Binder variants against an archaeal AsnC/Lrp ligand-binding domain protein

The target was an archaeal protein containing the ligand-binding domain of the AsnC/Lrp transcription regulators. Its site comprised the strand at its C-terminal end, a neighboring helix and the first few residues of the chain.

Target sequence: MAVGEGRVVAFVLCVTEIGKEYEVVEKIKDIARQVGVEVEAYVVYGEYDVAVKIVADNLKKIDKAVTMIRSIPSIMRTVTLIAAE

Starting design, a 94-residue minibinder: SISLAIDFPNDTEAKGSVIDDGVTLFTYTAELLPEKDGKKKVKVTIFEGNNKLGFIIVDSPDKVYKEVSKIIKDERDLEELAKSVQFAASQLLE

Co-folded model of the target and the binder:
């Protein structure tokens, strides 16, 4: 198995409805499984409510995952940070 | 190293930054234009600091590189900015 070839790392910061933070984390894990990406997701303190790290084979998978995350109804706003080589 | 930050305040807008070692090189705003003749288009306005460098309008993410190349001539800057703008356009057109 080719490991690390074309790997892309992205972080997604989400603002959620109050009280939906843990539900959002679980939905993001489900999305990661569906798309085939690695994910870490945490409820956090501060301006954002959920922080996500995504590792994928390519940018197209990041695009797909972000699209599905942004479709979660209880997410109000997101910021995507894509790590450059 | 360069990093890309893209803020999606809602379904029709994006705001992006191209950052090199903590210094912002470029920013842009992207907006989904009102649909005309059944076709969606995204307008992206590109800045260097407070200086508006220009704008592009695309109906597909794969047209971004060519349009940005009309504004940005440095090969490295073009590559990184176009990658960010293409991602933002893809999200807004989906």
């Amino acid at each position: 198995m080719a490991v690390g070839e074309g790997r892309v790392v992205a972080f997604v910061l989400c603002v959620t409805e109050i009280g939906k933070e843990y539900e959002v984390v679980e939905k993001i894990k489900d999305i990661a499984r569906q798309v085939g990406v690695e994910v870490e997701a945490y409820v956090v303190y501060g301006e954002y409510d959920v922080a996500v790290k995504i590792v994928a084979d390519n940018l197209k998978k990041i695009d797909k995952a972000v699209t599905m995350i942004r479709s979660i109804p209880s997410i109000m706003r997101t910021v995507t940070l894509i790590a450059a080589e | 190293s360069i990093s890309l930050a893209i803020d999606f305040p809602n379904d029709t807008e994006a705001k992006g930054s191209v950052i090199d070692d903590g210094v912002t090189l470029f920013t842009y705003t992207a907006e989904l234009l009102p649909e005309k003749d059944g076709k969606k288009k995204v307008k992206v306005t590109i800045f260097e600091g407070n200086n508006k460098l220009g704008f592009i309008i695309v109906d597909s993410p794969d047209k971004v590189y060519k349009e940005v190349s009309k504004i940005i001539k440095d090969e490295r800057d073009l590559e990184e900015l176009a990658k960010s703008v293409q991602f933002a356009a893809s999200q807004l057109l989906e």

At the start, the binder's first strand paired through backbone hydrogen bonds with target Thr78, Thr80, Ile82 and Ala84. The binder's second helix set Phe87 against a largely nonpolar patch that included target Ile62, Val66 and Ile82, and brought Gln91 to target Asp63, Thr67 and Arg70. All structures here were modeled, and all effects on binding were computed estimates, untested by experiment.

1. In the presence of Ile2Val, predicted binding appeared unaffected. Ile2, at the beginning of the binder's first strand, had rested against target Ala84 and shared a backbone hydrogen bond with it, whereas the shorter valine only grazed that residue. This end of the strand apparently tolerated some loosening. The starting design remained the current lead.

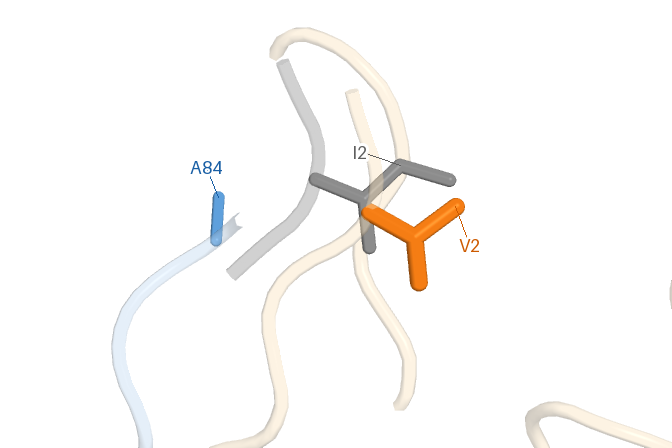
Binder Ile2Val beside target Ala84, with the old side chain in gray, the new one in orange and the target in blue. Dashes in these pictures mark polar contacts in a single prediction; the text goes by what most predictions agree on, which may be fewer bonds.

2. Predicted binding, given Ile6Phe, stayed about level. The binder kept its mid-strand backbone hydrogen bond to target Thr80, and the ring added packing against target Thr80 and Ile82. Binder Gln91 also gained a backbone hydrogen bond to target Arg70. These additions brought no evident benefit, and the mutation was not kept.

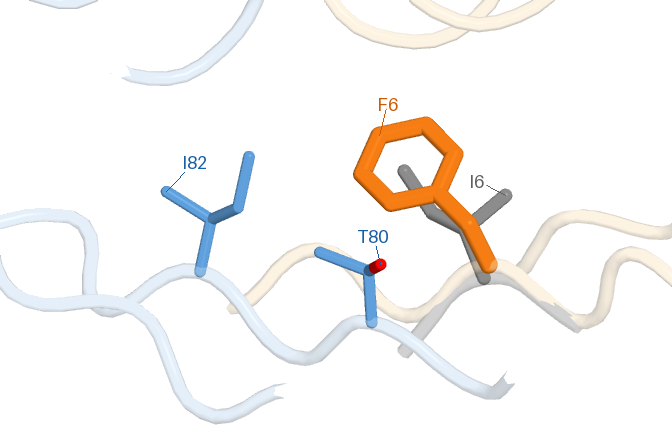
Binder Ile6Phe with target Thr80 and Ile82.

3. Once mutated by Ser3Ile, the binder was expected to bind far more strongly. The serine, in the first strand, had brushed target Ile82 and Ala84, and the isoleucine merely brushed Ile82, although binder Ile6 now settled against that residue too. Direct contacts explained little of so large a gain. Isoleucine favors strand conformations and may have steadied the pairing segment. This variant became the current lead.

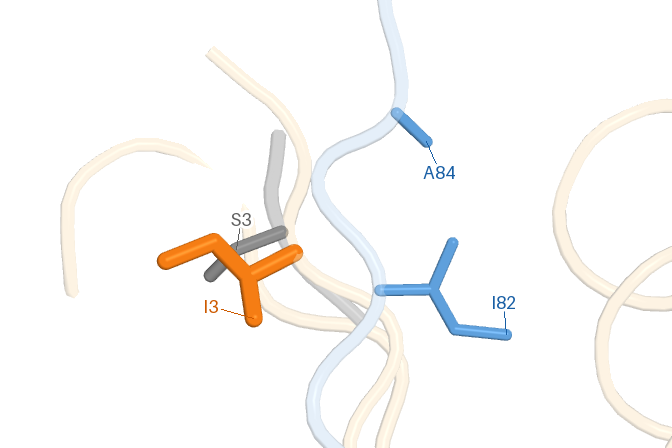
Binder Ser3Ile with target Ile82 and Ala84.

4. Under Asp7Ala + Lys83Thr, modeled binding was better. In the binder's first strand, Asp7 had leaned on target Val79, while alanine made only glancing contact with target Thr78 and Val79. In the second helix, Lys83 had lain against target Leu59, while threonine met target Val3 instead. Shedding charged groups near nonpolar residues may have helped, but neither mutation was tried alone. Both entered the current lead.

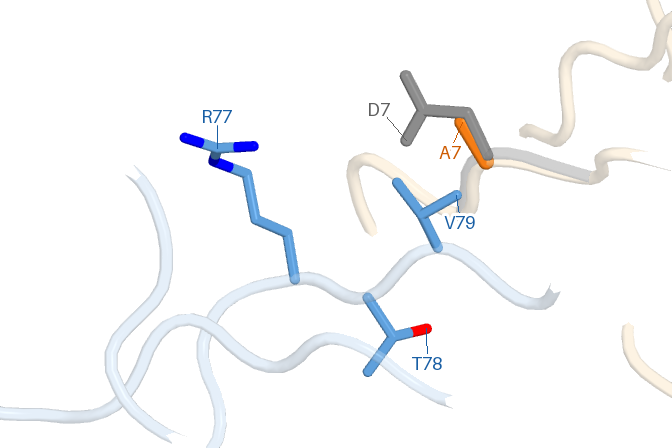
Binder Asp7Ala with target Arg77, Thr78 and Val79.

5. Phe8Val + Asn10Ser left the design a much weaker predicted binder. Like the phenylalanine, binder Val8 contacted target Arg70 and held a backbone hydrogen bond to target Thr78, and loop position 10 only skimmed Arg70 either way. New contacts elsewhere, including a salt bridge from binder Asp11 to target Arg70, did not compensate. Losing an aromatic ring beside the arginine was a plausible but unproven cause. The pair was dropped.

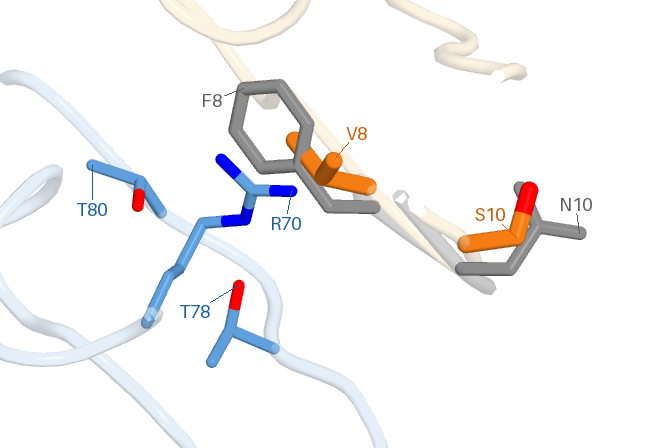
Binder Phe8Val + Asn10Ser with target Arg70, Thr78 and Thr80.

6. Leu92Gln + Glu94Lys pushed predicted binding essentially nowhere. Binder position 92, late in the second helix, lost its faint contact with target Arg70. At the binder's terminus, where glutamate had scarcely reached target Thr67, lysine lay against it and formed a salt bridge with target Asp63. An ion pair at a chain end may be worth little, or the two mutations may have canceled. The current lead was unchanged.

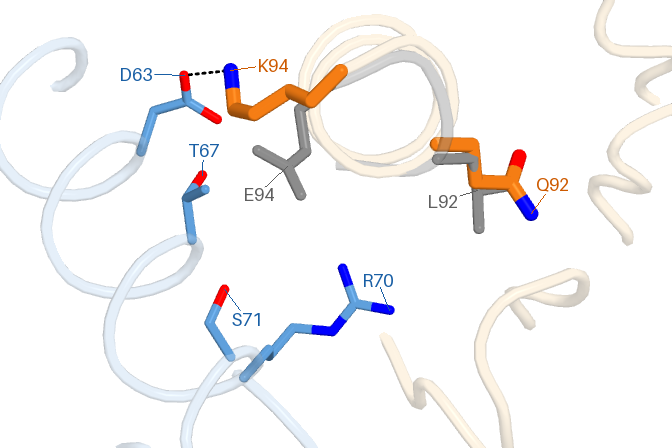
Binder Leu92Gln + Glu94Lys with target Asp63, Thr67, Arg70 and Ser71.

7. With Pro9Val present, modeled binding appeared greatly diminished. Pro9, in the loop after the binder's first strand, had only light contact with target Met76 and Arg77, and valine held no consistent contact. The binder also shifted on the target, and its Gln91 lost a hydrogen bond to target Asp63. Proline's rigid backbone probably mattered more than its surface, and it was retained.

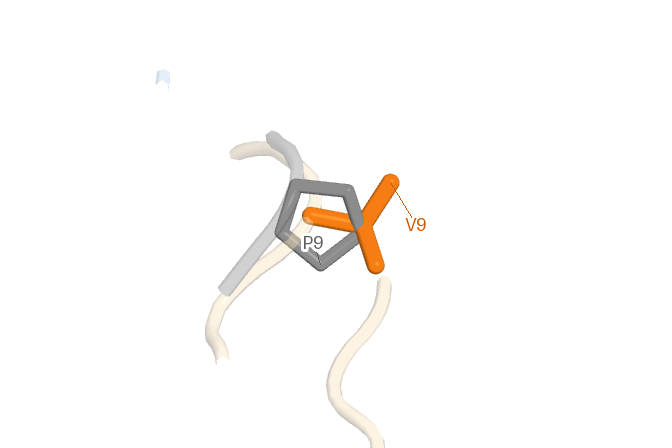
Binder Pro9Val, with the earlier binder superimposed on the variant's pose.

8. Predicted binding, given Pro9Met + Lys52Glu, dropped sharply. The variant could not be placed reliably on the target, so its contacts were unknown. Binder Lys52, in the fifth strand, had made no lasting target contact. Given the result with Pro9Val, losing the proline was the likelier cause, although the charge reversal could have contributed. Neither mutation was kept.

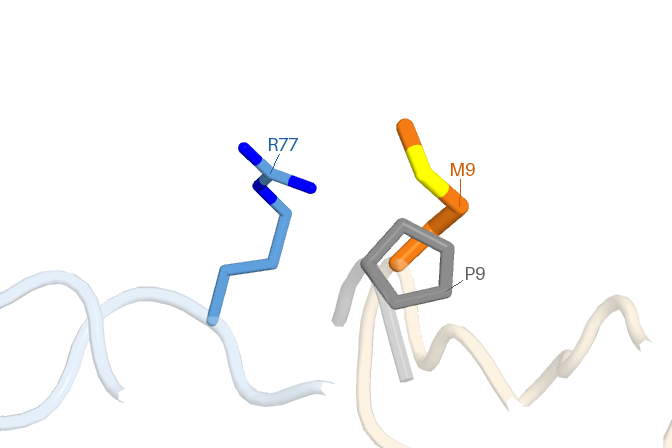
Binder Pro9Met with target Arg77.

9. With Asn10His + Glu94Leu, the binder was expected to bind much less strongly. Histidine in the binder's loop stayed at the fringe of target Arg70, as asparagine had, and the terminal leucine sat closer against target Thr67 than glutamate had. Binder Ile3 gained contact with target Ala83, while binder Gln91 lost its packing against target Val66. These modest changes did not clearly explain the large loss, and the pair was set aside.

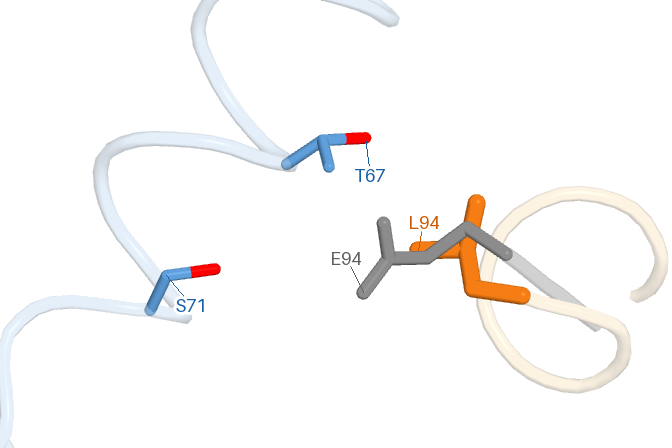
Binder Glu94Leu with target Thr67 and Ser71.

10. Under Ala7Asp + Glu94Asn, computed binding was about the same. The restored binder aspartate met target Val79 again and formed a salt bridge with target Arg77, while binder Asn94 hydrogen-bonded to target Thr67. The cost of stripping water from these polar groups may have offset their new bonds. The result hinted that Lys83Thr had mattered more than Asp7Ala in variant 4, though the terminal mutation clouded the comparison. The current lead stood.

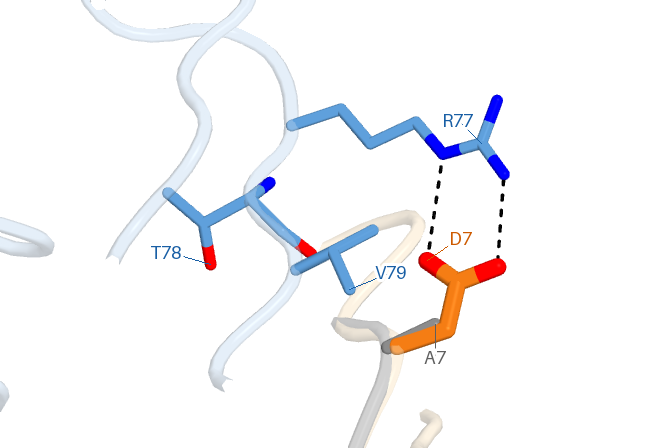
Binder Ala7Asp with target Arg77, Thr78 and Val79.

11. Ile2Gln + Gln91Leu produced a far weaker predicted binder, with no dependable placement on the target. Binder Ile2 had only skirted target Ile82, Ala83 and Ala84. Binder Gln91, by contrast, had hydrogen-bonded to target Asp63, Thr67 and Arg70, including the backbone of the first two. A leucine side chain cannot form those bonds, which made it the stronger suspect. Both mutations were discarded.

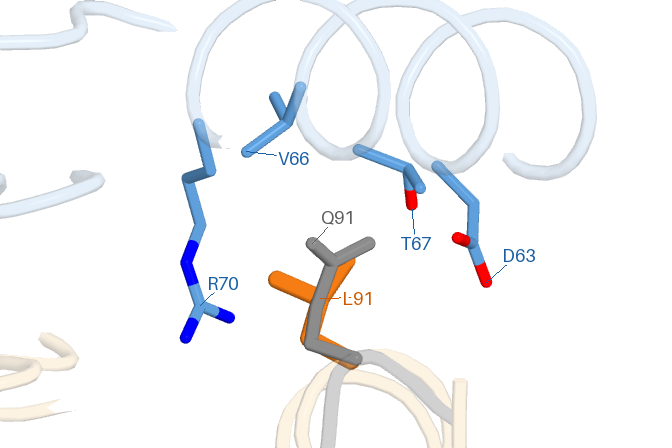
Binder Gln91Leu with target Asp63, Val66, Thr67 and Arg70.

12. Thr83Ala pushed predicted binding downward. Both residues reached target Val3 from the binder's second helix, so no lost partner accounted for the decline. The larger, branched threonine presumably fitted against the valine more fully than a lone methyl group could. Thr83 stayed in the current lead.

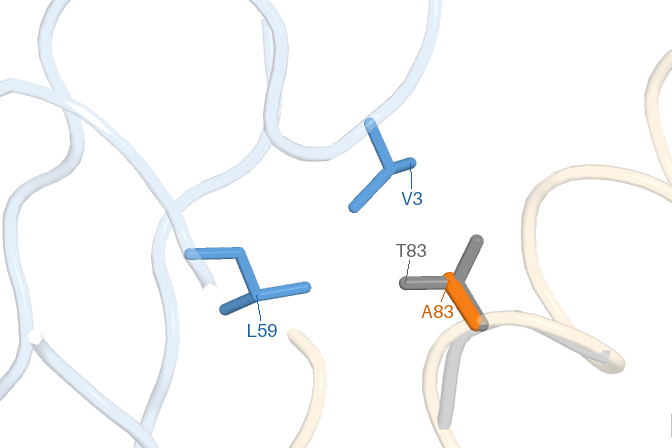
Binder Thr83Ala with target Val3 and Leu59.

13. In the presence of Ile6Phe, now added to the current lead, predicted binding appeared diminished. As in variant 2, the ring lay against target Thr80 and Ile82 and the backbone hydrogen bond survived. This time binder Phe87 lost contact with target Thr80 and picked up target Leu59, suggesting that the two rings competed for space. Isoleucine was retained.

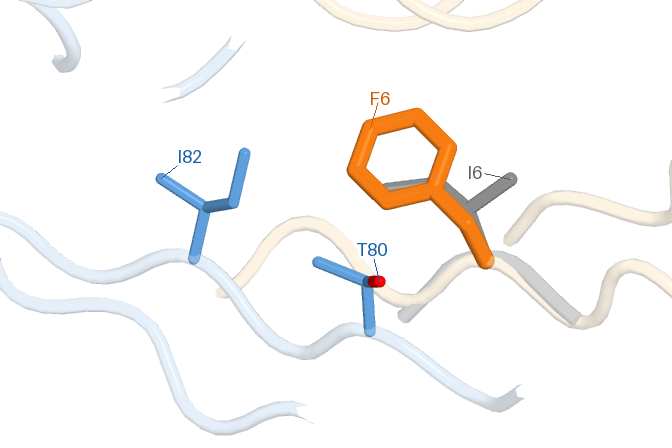
Binder Ile6Phe alongside target Thr80 and Ile82.

14. Modeled binding, given Ala5Pro + Ile6Leu, fell steeply, and no trustworthy arrangement of the complex emerged. Binder Ala5 had lightly touched target Thr80 and Leu81, and binder Ile6 had paired with the Thr80 backbone. Proline lacks an amide hydrogen and distorts strands, so it probably disrupted this central segment, although the leucine was not tried separately. Neither was carried forward.

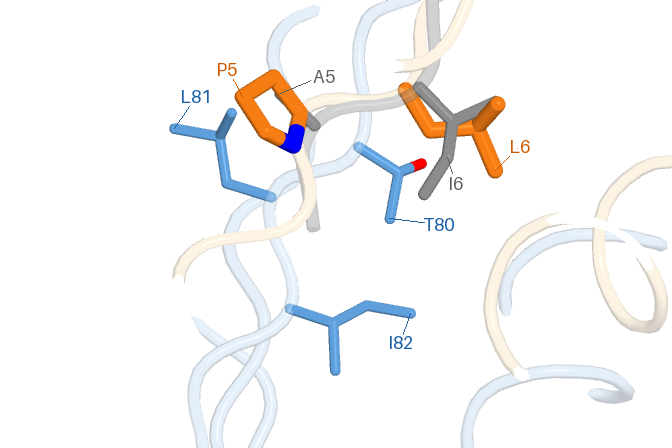
Binder Ala5Pro + Ile6Leu, superimposed on the earlier design's pose, with target Thr80, Leu81 and Ile82.

15. Once mutated by Glu80Tyr + Glu94Gln, the binder was expected to bind more strongly. Glu80, in its second helix, had had no stable target partner, whereas tyrosine lay against target Val3 and Ala84 and hydrogen-bonded to target Glu85. Binder Gln94 made firmer contact with target Thr67, and binder Ile2, Ile3 and Leu4 gained packing against target Glu85, Ala83 and Ile82, respectively. The tyrosine's reach and the removal of negative charge near acidic target residues could both have helped. The pair joined the current lead.

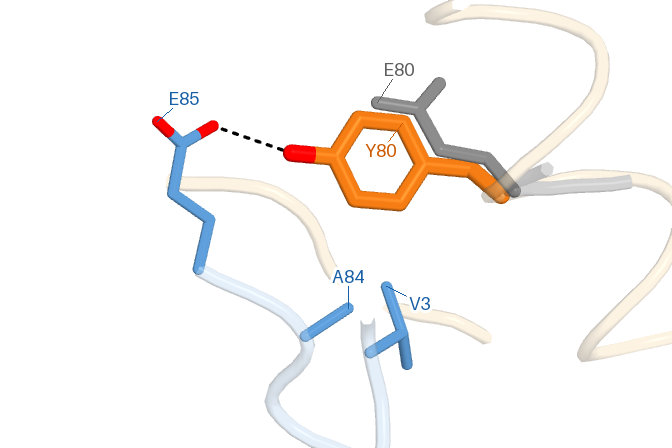
Binder Glu80Tyr with target Val3, Ala84 and Glu85.

16. Under Ala5Tyr + Ala7Trp, predicted binding was far worse. Both first-strand alanines had made only slight contact, whereas Tyr5 covered target Val79 and Leu81 and Trp7 also pressed on Val79. Farther along, target Glu85 lost its contact with binder Ile2 and its hydrogen bond with binder Tyr80. Two bulky neighbors on one face of the strand may have strained the pairing. The variant was dropped.

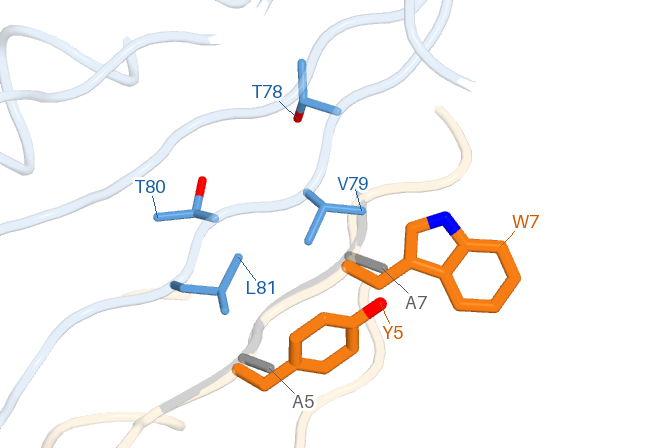
Binder Ala5Tyr + Ala7Trp with target Thr78, Val79, Thr80 and Leu81.

17. Ala5Tyr + Arg76Gly left the design about as good a predicted binder as before. Binder Tyr5 again covered target Val79 and Leu81, while glycine in the second helix removed the salt bridge from binder Arg76 to target Glu85. A gain and a loss may have balanced, or both may have been minor. The tolerance of tyrosine here pointed to Trp7, alone or combined with Tyr5, as the problem in variant 16. The current lead was unchanged.

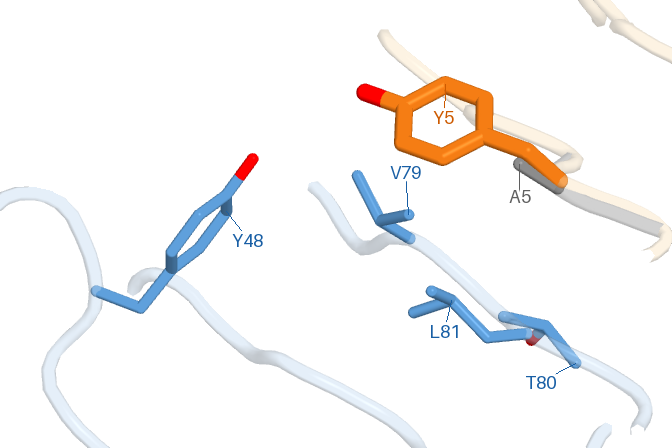
Binder Ala5Tyr with target Tyr48, Val79, Thr80 and Leu81.

The best design overall was variant 15, carrying Ser3Ile + Asp7Ala + Glu80Tyr + Lys83Thr + Glu94Gln. It was predicted to bind far better than the start, and its interface was modeled with confidence.

Final sequence: SIILAIAFPNDTEAKGSVIDDGVTLFTYTAELLPEKDGKKKVKVTIFEGNNKLGFIIVDSPDKVYKEVSKIIKDERDLEYLATSVQFAASQLLQ

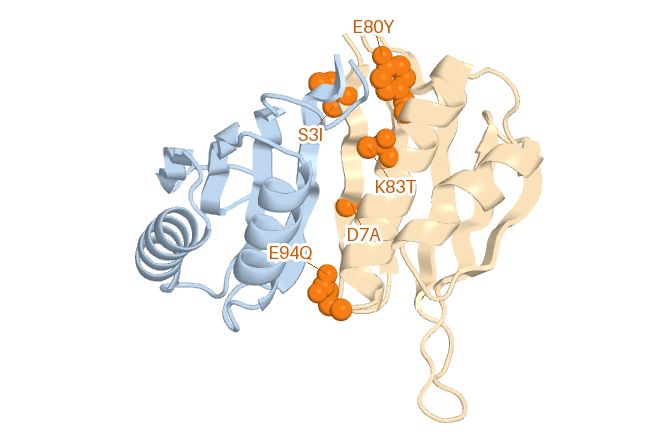
The final complex, with the target in pale blue, the binder in pale orange and the side chains that differ from the start as orange spheres.

The predictions favored a binder that paired a regular strand with target Thr78 through Ala84, using the backbone of binder Ile2, Leu4, Ile6 and Phe8. Binder position 3 strongly preferred nonpolar, strand-forming isoleucine to serine, and in the final model it lay against target Leu81 and Ala83. Position 2 accepted valine as well as isoleucine. Proline was favored at position 9, and probably an aromatic ring at position 8, beside target Arg70.

On the binder's helix, the favored design kept Phe87 in the target's nonpolar patch and Ser90 bonded to target Asp63, though neither was varied. Position 91 appeared to need a polar side chain such as glutamine, able to bond with target Asp63, Thr67 and Arg70. Near target Val3, threonine did better than alanine at binder position 83. Tyrosine at position 80 was favored together with neutral glutamine at position 94.

The predictions argued against replacing binder Pro9 or enlarging Ile6 to phenylalanine. Paired mutations also suggested avoiding proline within the binder's strand, bulky aromatics at both positions 5 and 7, a nonpolar residue at 91, and the combination Asn10His + Glu94Leu. Added contacts alone were a poor guide, since several variants gained salt bridges or packing with no improvement in predicted binding.